Q: What is the target?

A: An antibiotic biosynthesis monooxygenase from Pseudomonadota. The site spans helices, strands and a loop, and the binder is a nanobody. All structures and outcomes here are model predictions, untested by experiment.

Q: These are the sequences, each numbered sequentially.

Target: MLTLIAYLHAKPEKREALEQILRSLVEPTRLEPDCIDYHFHRSVDDPNLFMFYENWRSRESLDQHLAMPHLANFWEHRLDYLESDVDLQFFEMQSALPVSA

Starting nanobody: DVQLVESGGGLVQPGGSLRLSCAASGRTSSIFEMGWFRQAPGKEREFVVAIQSNGKTNDAVSLEGRFTISRDNAKNTVYLQINSLRPEDTAVYYCASSRPYYPDPDYFKENADYWGQGTLVTVSS

A model of the two together, with the target as the first chain:
């Protein structure tokens, strides 16, 4: 299982448009078979900063996600909305998953 | 498709400097990371430095800051400034580009989507 933290820093004049686009990615991404978590966040301190918290089953699942139609259009045009390109940080979970009762 | 064209290689004296360029064309919006590798005669291609389109850089520790990468996103071009050149820097320098990928020990070399044809840097001895 892979964790990806993606930070997106909007151009101020594009913030509202970017937020709408990013929010629209949530439902299609959650339907991808290998998506475990896909959560869209807005910064409490910087109104132009957004973040995705993502968990994927494998490296290959993430590569397939980047090729999906719902993401590909944003990816091609992303620099129109961003002050700088995305910051992608990868993690491997070191704690165990919670035990179900 | 993406095409990468390197330029700026040549013959230099020890202690000199060179500035290499790599211009990308084609479907450049797919590019997230660009970087430089080098291959000396009889050696494997080795990582030098890379830069993400957000400006984040990663360089080989053994080069001790003699190699500086910069990026002009408007021109889809990266530059490699090589200072204090040594004879052991003699190599063919290759530009590479990639989409985002999961990092591992050989991550950029094995995950590069496109490679340039290389530009030769010769440091006289």
């Amino acid at each position: 299982m892979l964790t990806l933290i993606a930070y997106l820093h909007a151009k101020p004049e594009k913030r509202e448009a970017l937020e709408q686009i990013l929010r629209s990615l949530v439902e299609p991404t959650r339907l991808e078979p290998d998506c475990i978590d896909y959560h869209f966040h807005r910064s409490v301190d910087d109104p132009n900063l957004f973040m995705f918290y993502e968990n994927w089953r494998s490296r290959e699942s993430l590569d397939q996600h980047l090729a999906m139609p719902h993401l590909a259009n944003f990816w091609e045009h992303r620099l129109d909305y961003l002050e700088s390109d995305v910051d992608l940080q990868f993690f491997e979970m070191q704690s165990a998953l919670p035990v179900s009762a | 498709d993406v095409q990468l064209v390197e330029s700026g290689g040549g013959l230099v004296q020890p202690g000199g400097s060179l500035r290499l360029s790599c211009a990308a064309s084609g479907r450049t919006s797919s590019i997230f990371e660009m970087g430089w590798f080098r291959q000396a005669p009889g050696k494997e291609r080795e990582f030098v430095v890379a830069i993400q389109s957000n400006g984040k850089t990663n360089d080989a520790v053994s080069l001790e800051g003699r190699f500086t990468i910069s990026r002009d996103n408007a021109k889809n071009t990266v530059y490699l400034q090589i200072n204090s050149l040594r004879p052991e820097d003699t190599a063919v320098y290759y530009c590479a580009s990639s989409r985002p990928y999961y990092p591992d020990p050989d991550y950029f070399k094995e995950n590069a989507d496109y490679w340039g044809q290389g530009t030769l840097v010769t440091v006289s001895s």

The first round changes the nanobody by p.Phe32Asp, p.Asn54Tyr and p.Tyr102Trp. What happens?

A: It ranks far worse, with no reliable pose. Originally, CDR1's Phe32 rests against target Trp75 and Leu88, CDR2's Asn54 hydrogen-bonds to the target's Val86 backbone, and CDR3's Tyr102 to target Glu92. Charge beside those hydrophobic residues may be costly.

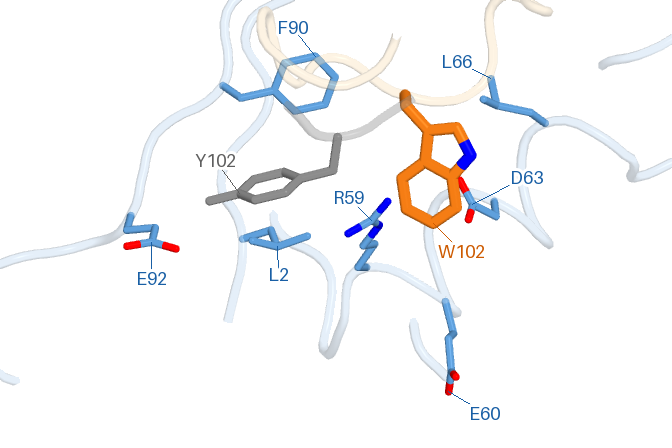
p.Tyr102Trp overlaid on the earlier pose near target Arg59 and Phe90, with old side chain gray, new orange and target blue. Dashes in these pictures mark polar contacts in a single prediction; only those that persist from model to model count as bonds in the text.

Q: And p.Tyr101Leu with p.Tyr102Met, in CDR3?

A: Predicted affinity is essentially unchanged, so the start remains the current lead. Met102 retains packing against target Leu2, Arg59 and Phe90 without the Glu92 hydrogen bond, which seems dispensable. Position 101 stays peripheral.

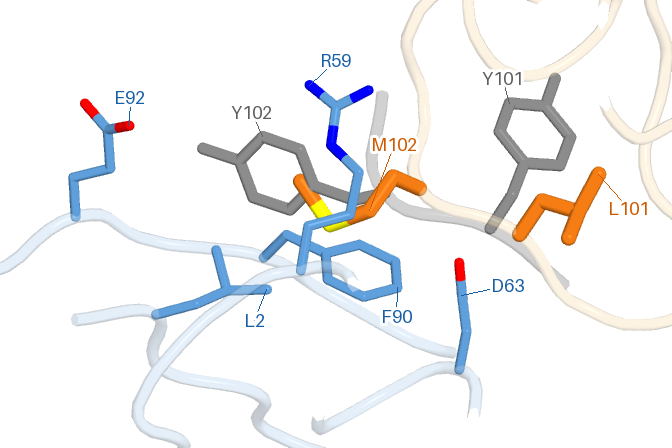
p.Tyr101Leu and p.Tyr102Met near target Leu2, Arg59 and Phe90.

Q: What about p.Lys56Thr and p.Tyr102Phe?

A: This scores below the lead and cannot be placed confidently. Threonine cannot form the salt bridge from CDR2's Lys56 to target Asp87, and phenylalanine lacks the hydroxyl for Glu92.

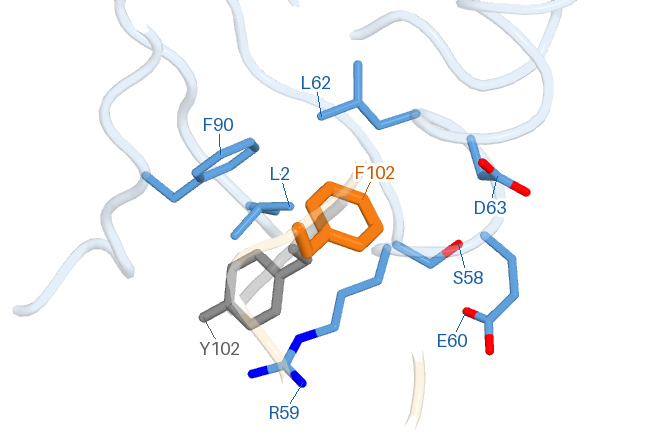
p.Tyr102Phe near target Leu2, Arg59 and Phe90.

Q: Next, p.Arg99Pro, p.Tyr101Phe and p.Pro103Val?

A: Predicted affinity decreases. Position 99 stays unengaged, Val103 still meets target Phe90, and Phe101 gains packing on target Leu62, Leu66 and Leu88. However, binder Tyr102 leaves target Leu2 and Phe90, and binder Ile31 loses its backbone bond to target Arg78, perhaps outweighing the gain.

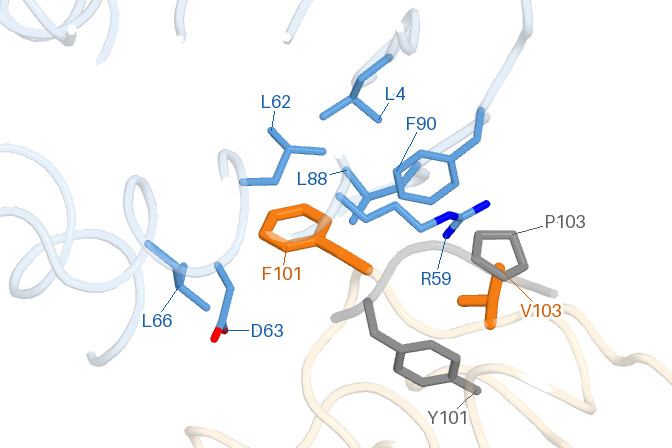
p.Tyr101Phe and p.Pro103Val near target Leu66, Leu88 and Phe90.

Q: How do p.Arg99Tyr, p.Pro100Gly and p.Tyr102Phe fare?

A: They rank much worse, with placement uncertain. In the lead, CDR3's Pro100 lies against target Trp75 and Leu88. Glycine removes that ring and may loosen the loop.

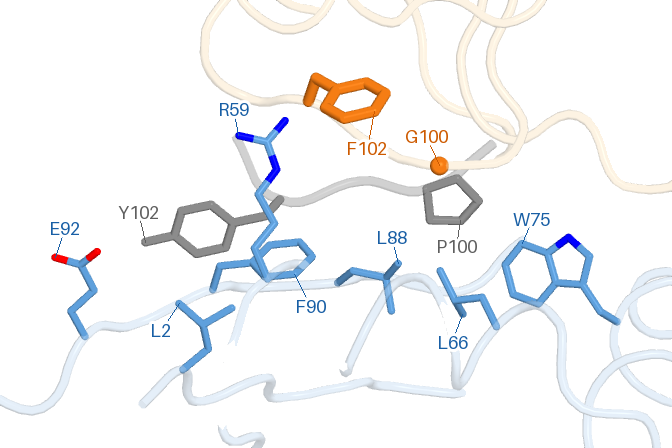
p.Pro100Gly and p.Tyr102Phe on the earlier pose, near target Trp75, Leu88 and Phe90.

Q: And p.Ser30Met with p.Tyr102Asn?

A: The pair is computed to be unfavorable. CDR1's Met30 only grazes target Trp75, as serine did. Short, polar Asn102 gives up most of tyrosine's packing, and binder Phe32 loses target Trp75 and Asp85.

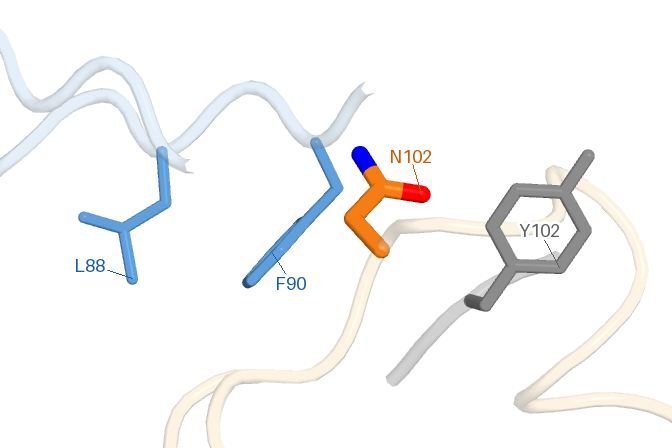
p.Tyr102Asn near target Leu88 and Phe90, with the old binder overlaid on the new pose.

Q: What of p.Asn54Leu, p.Tyr102Phe and p.Asn111Asp?

A: The variant scores far below the lead, without a dependable pose. Leucine cannot reproduce asparagine's hydrogen bond to target Val86. CDR3's Asn111 had no lasting contact, so its contribution is unclear.

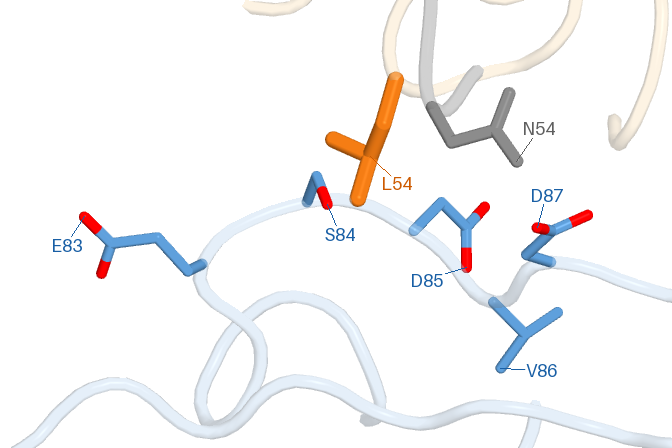
p.Asn54Leu on the earlier pose, near target Asp85, Val86 and Asp87.

Q: Then p.Phe32Leu, p.Pro100Phe and p.Tyr102Lys?

A: Predicted affinity drops sharply, and the pose is unresolved. Both rings facing target Trp75 and Leu88 are replaced, while lysine might be repelled by target Arg59.

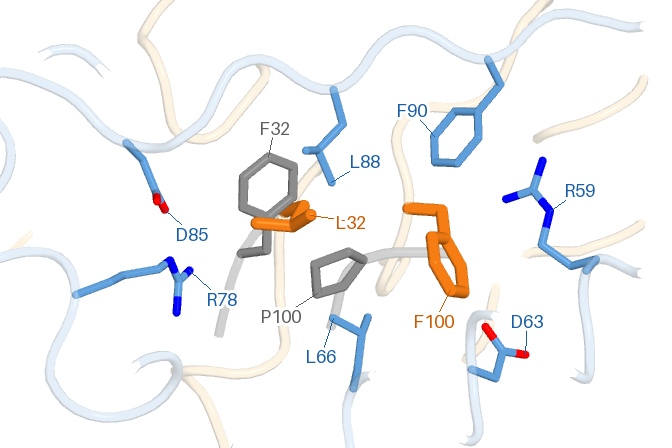
p.Phe32Leu and p.Pro100Phe near target Leu66, Asp85 and Leu88.

Q: How about p.Ser29Trp and p.Pro103Asn?

A: They rank far worse, with no trustworthy placement. Tryptophan may crowd the spot where CDR1's Ser29 backbone bonds to target Arg78. Polar asparagine may suit target Phe90 less than proline did.

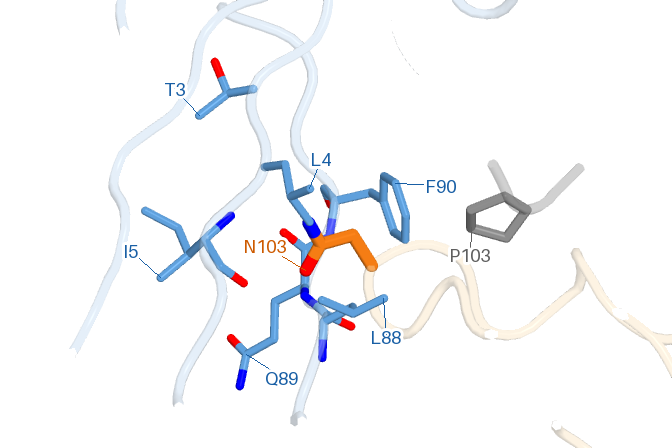
p.Pro103Asn on the earlier pose, near target Leu88 and Phe90.

Q: And p.Ser29Gly with p.Ser30Arg?

A: Predicted affinity increases, and this becomes the current lead. Gly29 keeps the bond to target Arg78, which needs only backbone. Arg30 gains a backbone hydrogen bond to target Trp75 and lies along Glu76, plausibly helped by opposite charge.

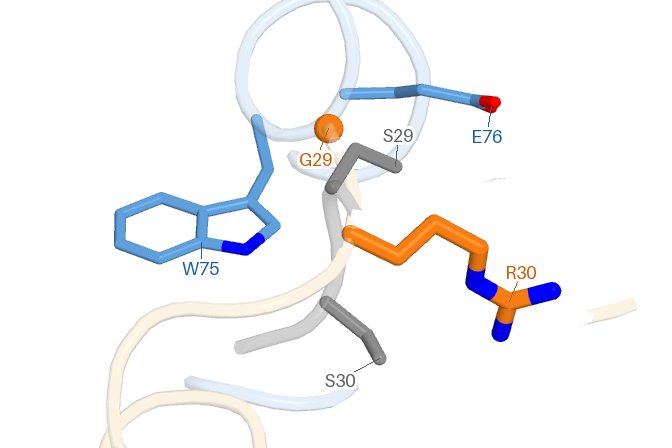
p.Ser29Gly and p.Ser30Arg near target Trp75 and Glu76.

Q: What follows from p.Phe32Tyr, p.Tyr102Met and p.Pro103Val?

A: They score above the lead and are carried forward. Tyr32 preserves phenylalanine's packing and adds hydrogen bonds to the target's Val86 and Leu88 backbone. Binder Asn54 shifts from target Val86 to Asp87, and binder Arg27 meets target Glu76. Met102 and Val103 largely disengage, so the new hydroxyl is a plausible, though unisolated, cause.

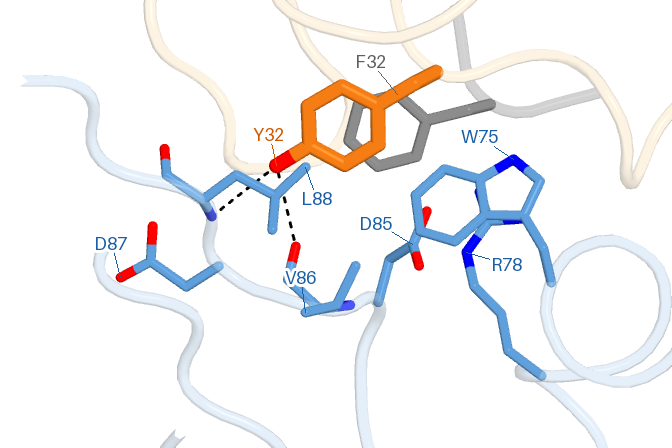
p.Phe32Tyr near target Trp75, Val86 and Leu88.

Q: Next, p.Ile31Tyr and p.Asp104Glu?

A: These are computed to be strongly unfavorable, leaving the pose uncertain. A bulky ring could disturb the backbone bond from CDR1's Ile31 to target Arg78. Glutamate lengthens the CDR3 side chain that paired with target Arg59.

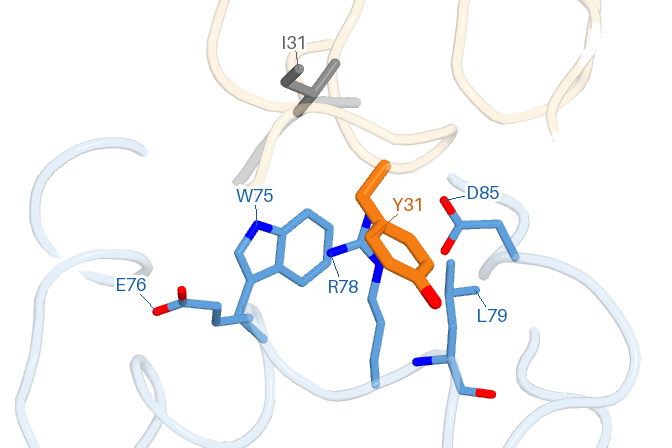
p.Ile31Tyr on the earlier pose, near target Trp75, Arg78 and Leu79.

Q: And p.Ile31Asn with p.Pro100Leu?

A: The design ranks much worse and finds no convincing pose. Pro100 was nestled among target Leu66, Trp75, Leu88 and Phe90. Leucine is hydrophobic too, but lacks proline's backbone constraint. Losing isoleucine may also unsettle CDR1.

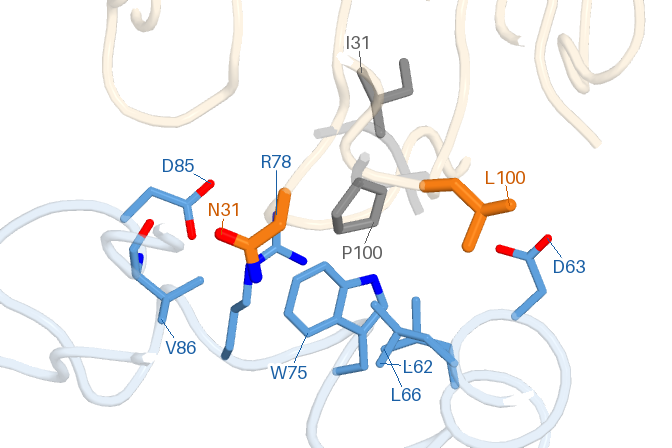
p.Ile31Asn and p.Pro100Leu on the earlier pose, near target Leu66, Trp75 and Arg78.

Q: What about p.Arg27Ile, p.Arg30Tyr and p.Tyr101Trp?

A: Predicted affinity decreases greatly, with no reliable placement. In the lead, both CDR1 arginines form salt bridges with target Glu76, which neutral replacements cannot. Tryptophan also adds bulk where Tyr101 met target Leu2, Arg59 and Phe90.

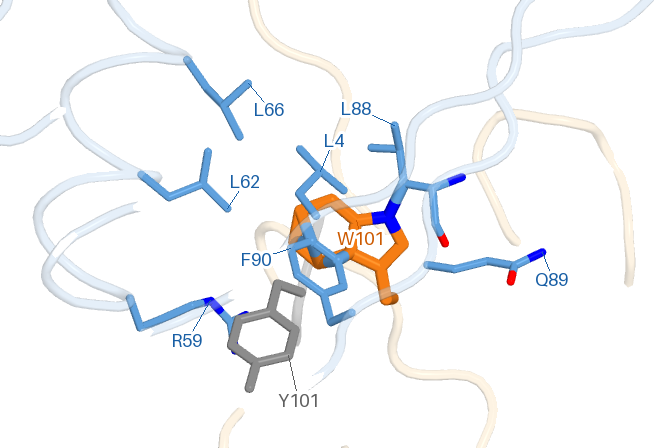
p.Tyr101Trp near target Arg59, Leu88 and Phe90.

Q: How do p.Lys56Phe and p.Tyr101Leu compare?

A: They rank better, giving a new current lead. Lys56 was by now only brushing the target, and Phe56 makes no lasting contact. Leu101 withdraws from target Leu2, Arg59 and Phe90, and binder Met102 takes over that patch. The contacts do not clearly explain the gain.

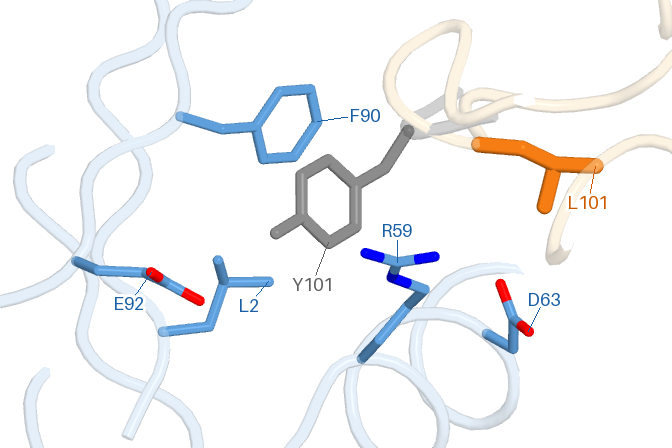
p.Tyr101Leu near target Leu2, Arg59 and Phe90.

Q: Then p.Gly29Leu and p.Pro100Tyr?

A: The variant scores far below the lead, its pose undetermined. Both add bulk, perhaps too much: one at the backbone contact with target Arg78, the other against target Leu66, Trp75 and Leu88.

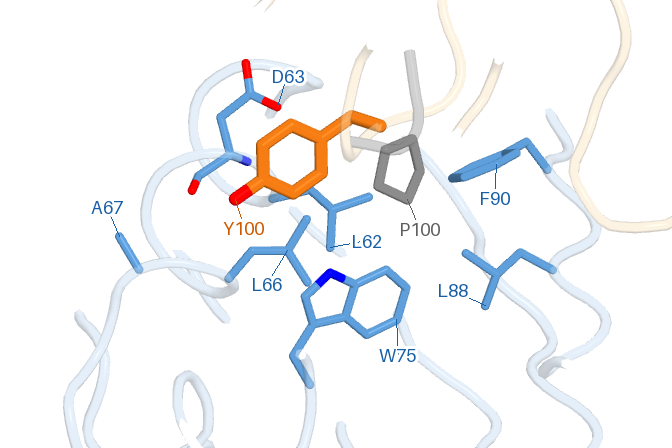
p.Pro100Tyr on the earlier pose, near target Leu66, Trp75 and Leu88.

Q: And p.Tyr32Trp with p.Ser53Thr?

A: Predicted affinity falls steeply. CDR2's Thr53 keeps serine's hydrogen bond to target Asp85. Trp32 keeps the packing but loses the bonds to the target's Val86 and Leu88 backbone, and binder Asn54 loses its own to Leu88. Packing alone appears insufficient.

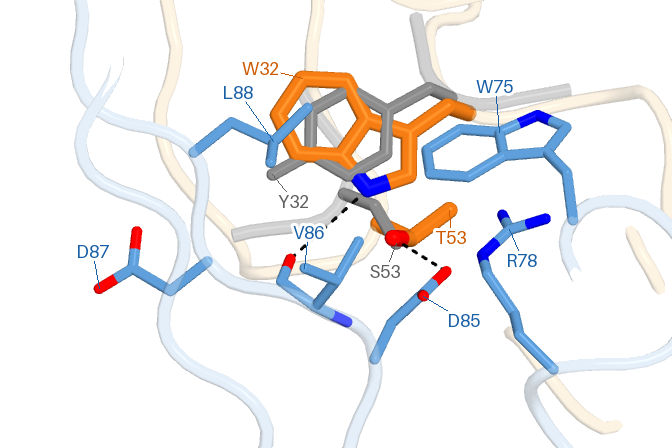
p.Tyr32Trp and p.Ser53Thr near target Asp85, Val86 and Leu88.

Q: What of p.Gln52Thr and p.Asp104Glu?

A: They rank far worse. Glu104 forms a salt bridge with target Arg59, which aspartate was only grazing, while CDR2's Thr52 loses faint contact with target Leu88 and Phe90. Binder Arg99 loses its salt bridge to target Asp63, and binder Asn54 its bond to target Leu88, so the gain seems to cost more elsewhere.

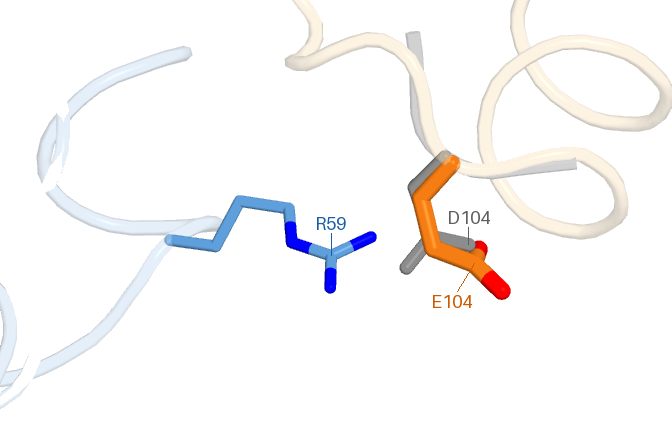
p.Asp104Glu beside target Arg59.

Q: Which design is best overall?

A: The one carrying p.Ser29Gly, p.Ser30Arg, p.Phe32Tyr, p.Lys56Phe, p.Tyr101Leu, p.Tyr102Met and p.Pro103Val. It ranks far better than the start, with a confidently predicted interface.

Final nanobody: DVQLVESGGGLVQPGGSLRLSCAASGRTGRIYEMGWFRQAPGKEREFVVAIQSNGFTNDAVSLEGRFTISRDNAKNTVYLQINSLRPEDTAVYYCASSRPLMVDPDYFKENADYWGQGTLVTVSS

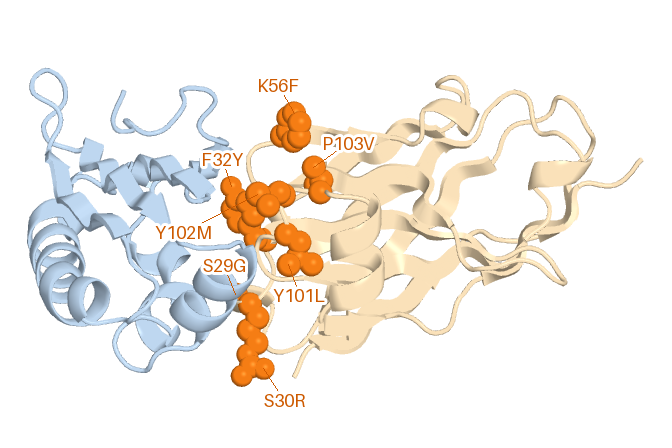
The final complex, target pale blue and binder pale orange, with changed side chains as orange spheres.

Q: What does this target want from a binder?

A: The predictions favor tyrosine at binder position 32, packing against target Trp75 and bonding to the Val86 and Leu88 backbone, and proline at 100 against target Leu66, Trp75 and Leu88. They favor arginines at 27 and 30 for target Glu76, and a small residue at 29 with isoleucine at 31 for backbone bonds to target Arg78. Polar Ser53 and Asn54 suit the target's Asp85 to Leu88 stretch. Binder Met102 covers target Leu2, Arg59 and Phe90, while binder Arg99 and Tyr107 engage target Asp63.

They disfavor bulk at 29, replacing Ile31, Asn54 or Pro100, tryptophan at 32 and glutamate at 104. Because every round combined changes, these individual preferences remain inferences.